Side-chain replacements in a nanobody modelled against an arabinanase C-terminal domain protein

The target is a gammaproteobacterial protein annotated as containing an extracellular endo-alpha-(1->5)-L-arabinanase C-terminal domain. Its site combines strands bearing aromatic and aliphatic side chains with loops rich in charged residues. All structures and binding effects here are computed, not measured.

Target sequence: MKKALTILLSMLLAGIAHGADLSSASLSGKWTFTHMILDGEKTVPVNLGMEFLPSGEVVNYSRAGKEKNRGNYVIDQGVITYTDKRGPQRWEVKQFDGDTLIVDHKGAEMFFTRP

Starting nanobody: QVQLQESGGGLVQAGGSLTLSCAVSGLTDSIAEIGWFRQAPGKEREFVAAIDWSDGEPYYTDSVKGRFTISRDNAKNTVFLQMNSLKPEDTAVYYCAAMKKDYGFFFRDQKLYDYWGQGTQVTVSS

Here is the predicted structure of the unmutated complex.
């Protein structure tokens, strides 16, 4: 079975039927973490810039646009495992369409958009 | 597992200055961020400022930018809030709070702060 079909079927079961296939290629580039929903309430974020690299690295940027630190990510079947100095985090992908990414982490929905 | 104790509150005239301190003890390696929040009588607790525990990057709510400075003593586990040009509207109980690394991101929402101090009163007279 082709990986694209498997990813689509997995995303359909998790509600991913709306967008592009999630891969290192499609995730690569800059994203802004805009807000989070926790317990039904929107959390006012410090808009954080992130850049996913094809290498499996993630660059985190300060508000001034300067590199702050780096983490790593791995994508497996609709889950992004993001690891930095704070340890691994399991991000369950709820929506991905190439320009919007929504993940669940410990019951918080985290919203990312292209800059 | 993390204890926070504020000090430095008091009564000051409008236009004056105060420095608040937050002594941090316990499992300090688990901390991602220290924040200051304040609660005026009859109002909800609100974010004031925060500092990244590892690299010292500060953040401020708009109403205190240019007047307040958050900093960390590199040699001690103490965070400071220097408050200048104080206004009666700054009157509140000030709390320091610590966010654990569990979320892996730096947020300014009080729901994500795991440990809280007891608070210190700041009163700005007109």

Numbering is sequential along each chain. Initially, the binder's CDR2 meets target R63, K68 and K85, while CDR3 places F105 and F107 against hydrophobic strand residues, including target F33. Each step alters the parent, meaning the best design so far. Replacements always refer to the binder.

Step 1. The variant G104P/R108T/D109N, all in CDR3, is predicted to stabilize binding. G104 made a backbone hydrogen bond to target R86; proline instead packs against target Y82, Q89 and W91, while binder Y103 now bonds to R86. T108 grazes target V46, and N109 adds a hydrogen bond to target T43. Proline plausibly suits the aromatic surface, although no replacement is isolated. This variant becomes the parent.

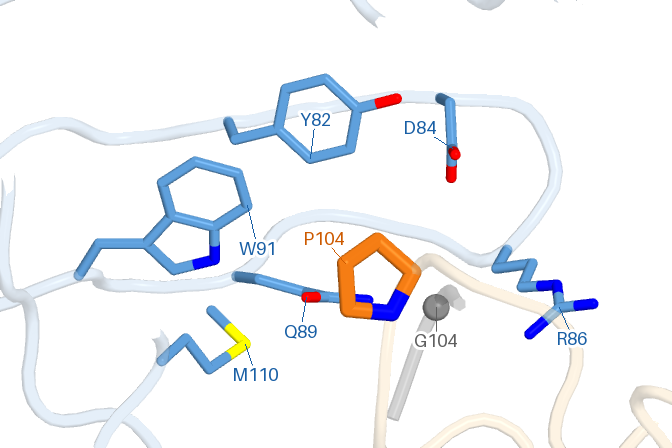
G104P with target Y82, Q89 and W91, showing the old side chain in gray, the new in orange and target residues in blue. Throughout, dashed lines are the polar contacts of just the one model drawn; the text counts only contacts that most of the models share.

Step 2. Relative to the parent, K100R/F106I/K111A is a weaker predicted binder. CDR3 position 100 makes no stable contact either way. I106 keeps the backbone hydrogen bond with target V46 but loses packing against V46 and R86, and A111 gives up the salt bridge to target E41. Either loss could contribute.

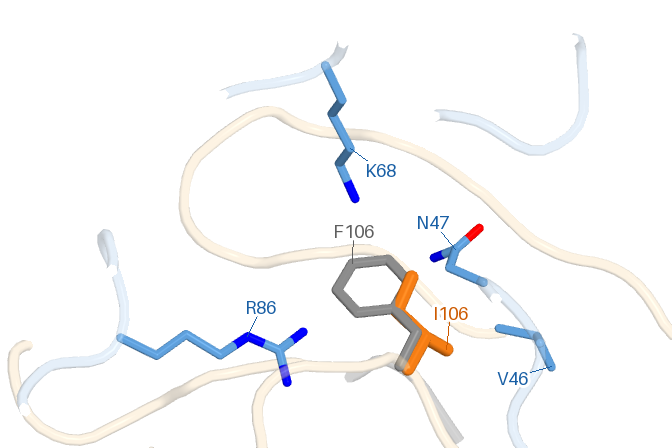
F106I with target V46 and R86.

Step 3. Introducing E57R/F107M/T108W/K111R sharply decreases predicted affinity. The variant cannot be placed reliably, so explanations rest on the parent. There, CDR2 residue E57 pairs with target K68, which arginine might repel, and F107 lies across target F33, M36 and T43 to P45.

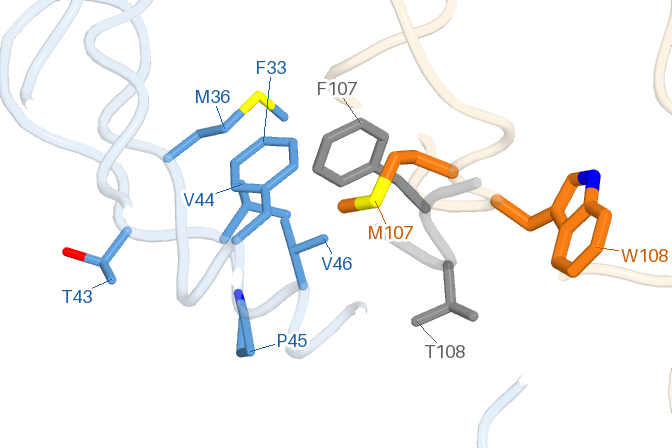
F107M/T108W with target F33, M36 and T43 to V46.

Step 4. With S54G/D102W/Y103F/N109S, the complex is expected to be less stable. G54 loses the hydrogen bond to target K85, and S109 the one to target T43. W102 only brushes target H105 and K106, where aspartate made a backbone hydrogen bond and a salt bridge. F103 still bonds to target R86 but loses its packing. The combined loss of polar contacts is a likely cause.

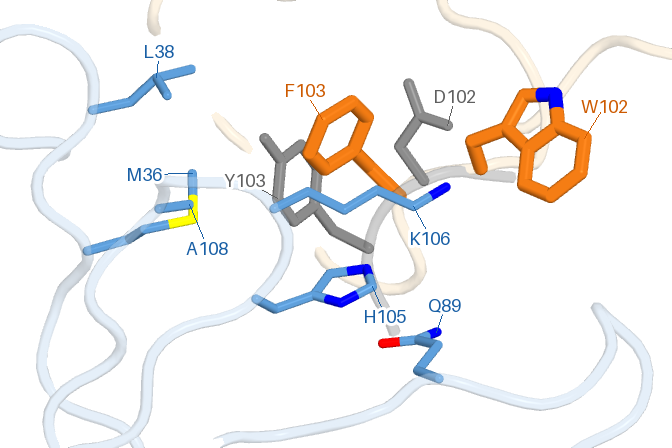
Y103F/D102W with target M36, H105, K106 and A108.

Step 5. If D55S/K101E/P104I/F105Y is applied, predicted binding falls steeply. No dependable pose emerges. The replacements remove the acid paired with target K85, reverse a charge beside target R86, and alter both binder residues facing the aromatic patch of target F33, Y82 and W91. Their effects cannot be separated.

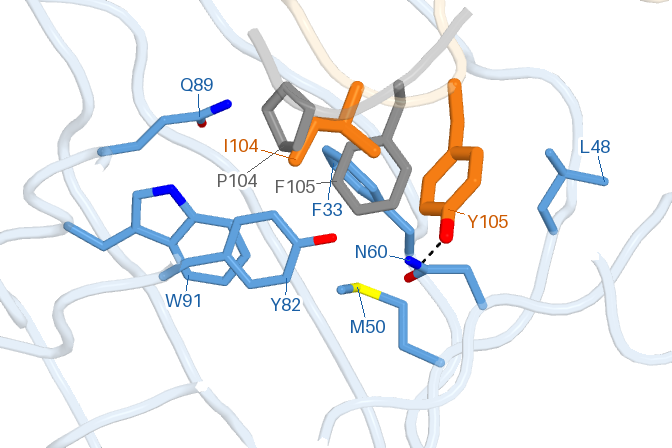
F105Y/P104I with target F33, M50, Y82 and W91.

Step 6. The variant D55Q is predicted to destabilize binding. In the parent, this CDR2 aspartate forms a salt bridge with target K85. Glutamine is longer and uncharged, suggesting that a short acid suits this basic patch, but the variant's pose is too uncertain to confirm that.

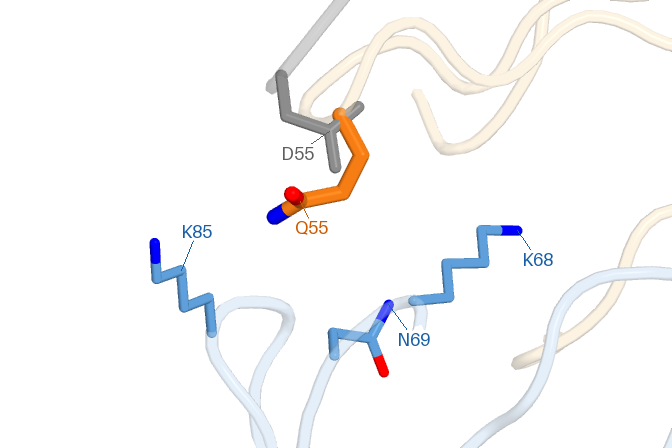
D55Q with target K68, N69 and K85.

Step 7. As a variant of the parent, S54K/F106Q/N109Y/L112F is a much weaker predicted binder. Its placement is unresolved. Lysine replaces a serine bonded to target K85, possibly bringing like charges together. The other replacements alter residues that contact target V46, T43 and M36.

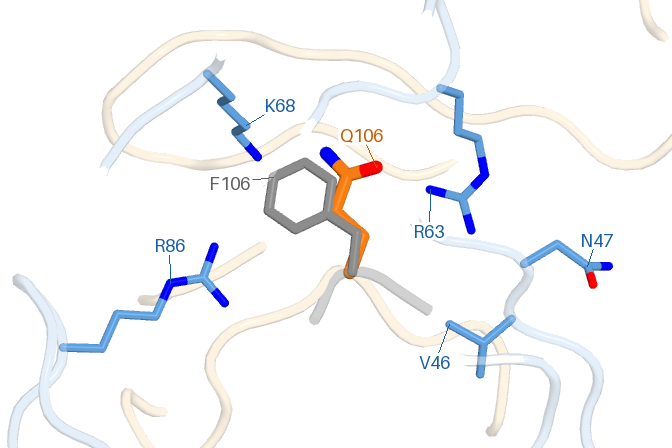
F106Q with target V46, N47 and R86.

Step 8. Introducing F105K/F106P/L112F lowers predicted affinity. K105 packs against target F33 and L48, but loses the phenylalanine's contacts with target P45, N47, M50, F112 and R86. P106, lacking an amide hydrogen, loses the backbone bond with target V46. Binder F112 adds packing against target L38. A charge in the hydrophobic patch and an altered backbone probably outweigh that gain.

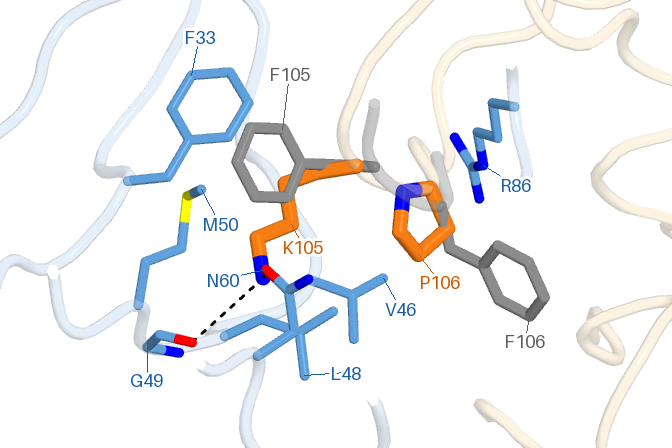
F105K/F106P with target F33, V46, L48 and M50.

Step 9. Should the binder acquire A32P/Y59G/D102E/T108P, the modelled complex becomes far less stable. No trustworthy arrangement is found. Glycine removes a ring that packs against target V46, and glutamate lengthens the acid paired with target K106. The prolines could also distort CDR1 beside target R86 and CDR3 beside V46.

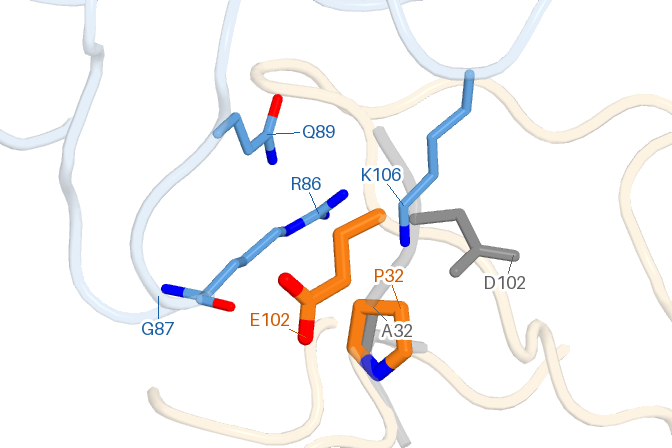
D102E/A32P, superimposed on the parent's pose, with target R86, Q89 and K106.

Step 10. If D52L is applied, predicted binding goes down. This CDR2 aspartate bridges target K68 and K85, whereas leucine makes no lasting contact. Small gains and losses occur elsewhere, but this single replacement points to a need for negative charge between the lysines.

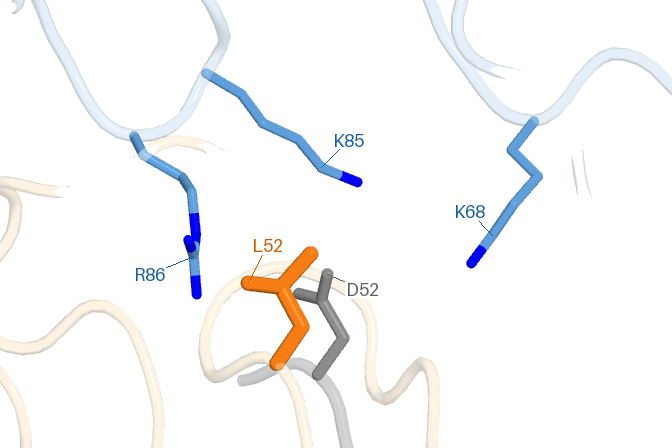
D52L with target K68, K85 and R86.

Step 11. The variant F106M is predicted to stabilize binding. Methionine keeps the backbone bond and packing with target V46 but loses the ring's contact with target R86. Binder F105 also loses contact with target F112. The contacts do not explain the gain, though a flexible, unbranched side chain may fit more easily. This variant becomes the parent.

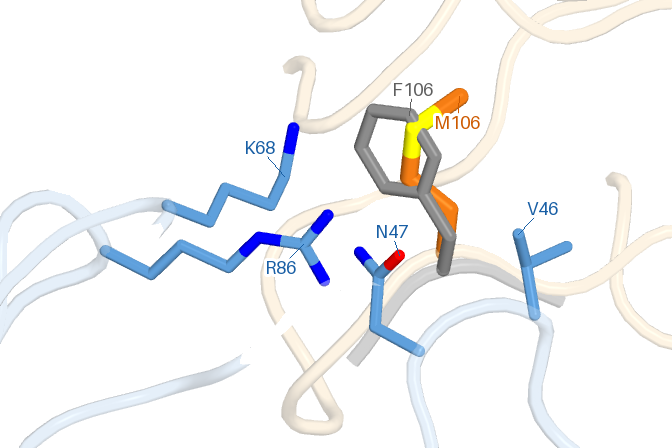
F106M with target V46, N47 and R86.

Step 12. Compared with the parent, Y103S/F105R/F107I/N109Q is a far weaker predicted binder. The pose is indeterminate. Three CDR3 rings that cover target residues including F33, M36, M50 and H105 disappear together, and the asparagine bonded to target T43 is lengthened. Arginine probably suits the hydrophobic patch poorly.

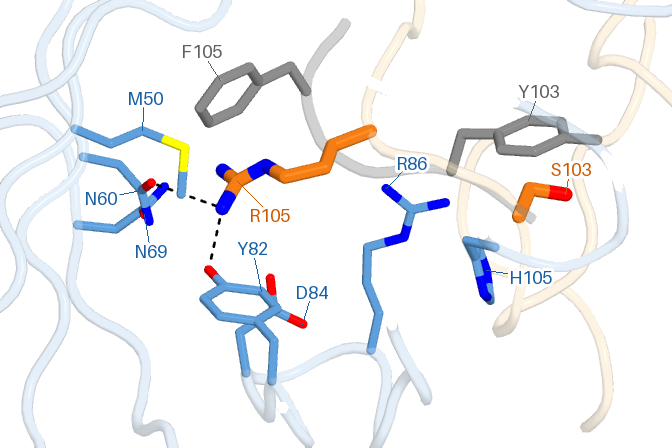
F105R/Y103S with target M50, Y82, R86 and H105.

Step 13. Introducing F107Q decreases predicted affinity. Phenylalanine packs against target F33, M36 and T43 to P45, while glutamine only skims F33, M36 and P45. Binder N109 also loses its hydrogen bond to target T43. In this parent, the ring appears to supply packing that glutamine does not replace.

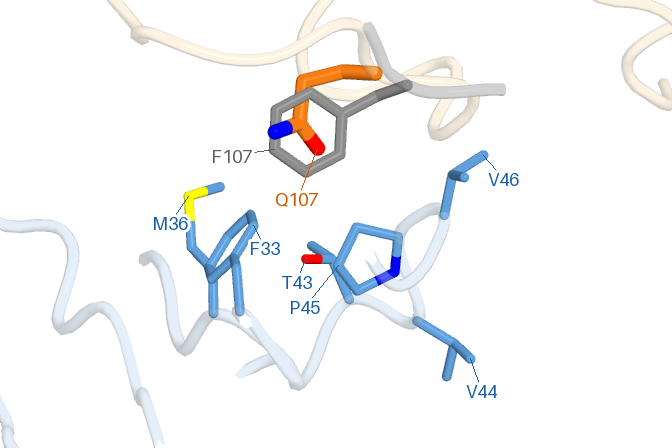
F107Q with target F33, M36 and P45.

Step 14. With D29S/E57D/Y103F/K111R, the complex is expected to be about as stable as before. CDR1 position 29 stays out of steady contact. D57 forms a salt bridge with target K68, and R111 keeps the one with target E41. F103 retains the tyrosine's contacts with target M36, R86, H105 and A108, suggesting that the hydroxyl is dispensable. The parent is retained.

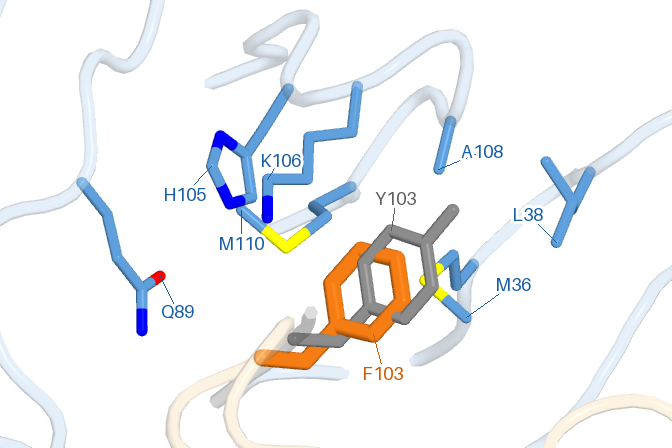
Y103F with target M36, H105 and A108.

Step 15. If D55N/F105I/K111E is applied, predicted binding drops sharply. The variant has no reliable placement. Isoleucine removes the ring against target F33 and M50, and glutamate may repel target E41, formerly paired with binder K111. Asparagine neutralizes an acid that, in this parent, only grazes target K68, N69 and K85.

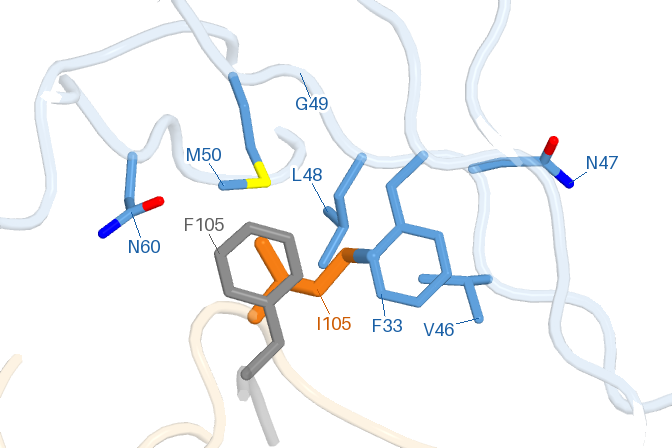
F105I with target F33, L48 and M50.

Step 16. The variant E57I/F107Y/L112Y is predicted to destabilize binding severely. Its position on the target is uncertain. Isoleucine removes the acid beside target K68, and both tyrosines add bulk and a hydroxyl where the parent packs against target M36 and T43. Crowding is possible but unproven.

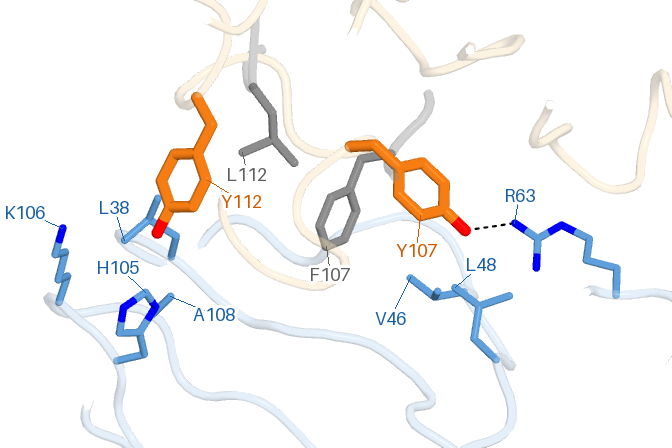
F107Y/L112Y with target L38, V46 and H105.

Step 17. Relative to the parent, Y59F/Y103F/F107Q/L112I is a stronger predicted binder. F59, in CDR2, extends its packing from target V46 to V44 and R63, and binder framework residue F47 reaches V44. F103 keeps its contacts, Q107 packs against target F33 and M36, and I112 keeps M36 but not T43. Binder D52 and S54 gain bonds to target K85, while binder M106 leaves V46. Since F107Q alone was unfavorable, the gain may reflect a joint repacking that tolerates glutamine. This variant becomes the parent.

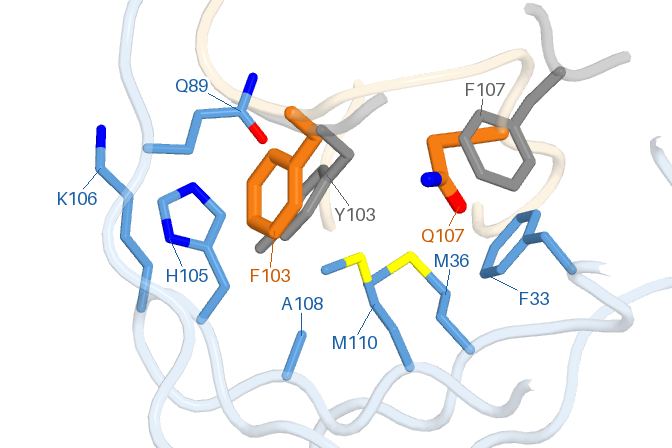
Y103F/F107Q with target F33, M36, H105 and A108.

Step 18. Introducing E57L/F59E/F105E greatly decreases predicted affinity. No credible pose results. Leucine cannot reproduce the bonds of E57 to target K68 and the R63 backbone. The glutamates replace rings lying against target V44 and V46 and against target F33, L48, M50 and W91, where burying charge is probably costly.

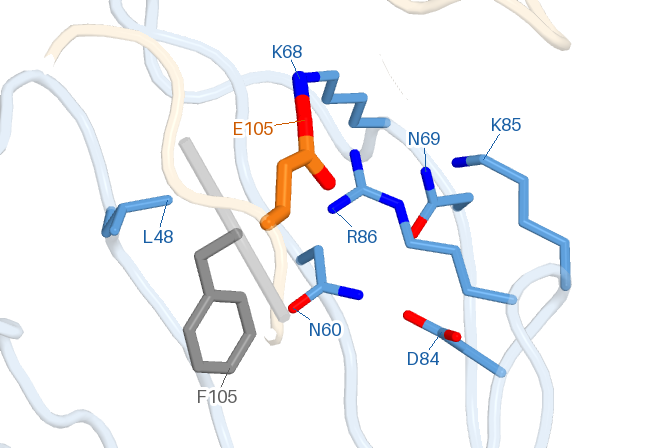
F105E with target L48, N60 and R86.

The best design is that of step 17, carrying Y59F/Y103F/G104P/F106M/F107Q/R108T/D109N/L112I. It has a confidently modelled interface and is predicted to bind far better than the start.

Final nanobody: QVQLQESGGGLVQAGGSLTLSCAVSGLTDSIAEIGWFRQAPGKEREFVAAIDWSDGEPFYTDSVKGRFTISRDNAKNTVFLQMNSLKPEDTAVYYCAAMKKDFPFMQTNQKIYDYWGQGTQVTVSS

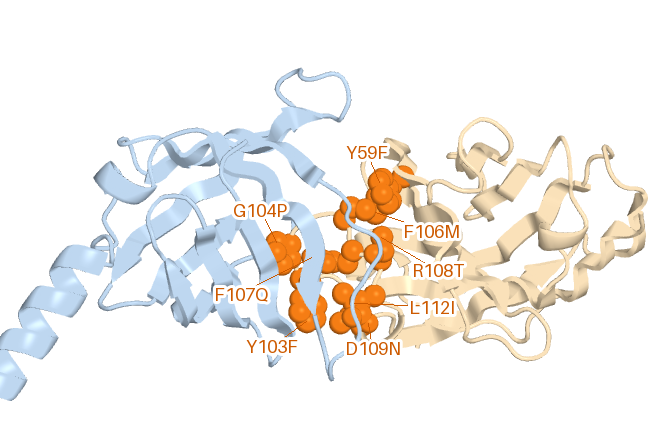
The final complex, with the target pale blue, the binder pale orange and side chains differing from the start as orange spheres.

The predictions favor a hydrophobic CDR3 core on this target. Binder F105 covers target F33, L48, M50, Y82 and W91, with P104 alongside and an aromatic residue at 103 against target M36, H105 and A108. Every variant replacing F105 fares worse, though each carries other replacements. Binder F59 packs against target V44 and V46. Methionine is preferred over phenylalanine at 106 in the parent tested, and the preference at 107 depends on context.

Around this core, the predictions favor complementary polar residues. Binder D52, D55 and E57 face target K68, K85 and R86, with single replacements supporting the acids at 52 and 55. Binder D102 pairs with target K106, S54 bonds to target K85, and T108, N109 and Q110 bond along the target loop from E41 to V44, with a basic residue at 111 nearby. They argue against neutralizing the CDR2 acids, placing charge in the hydrophobic core or removing several CDR3 rings at once.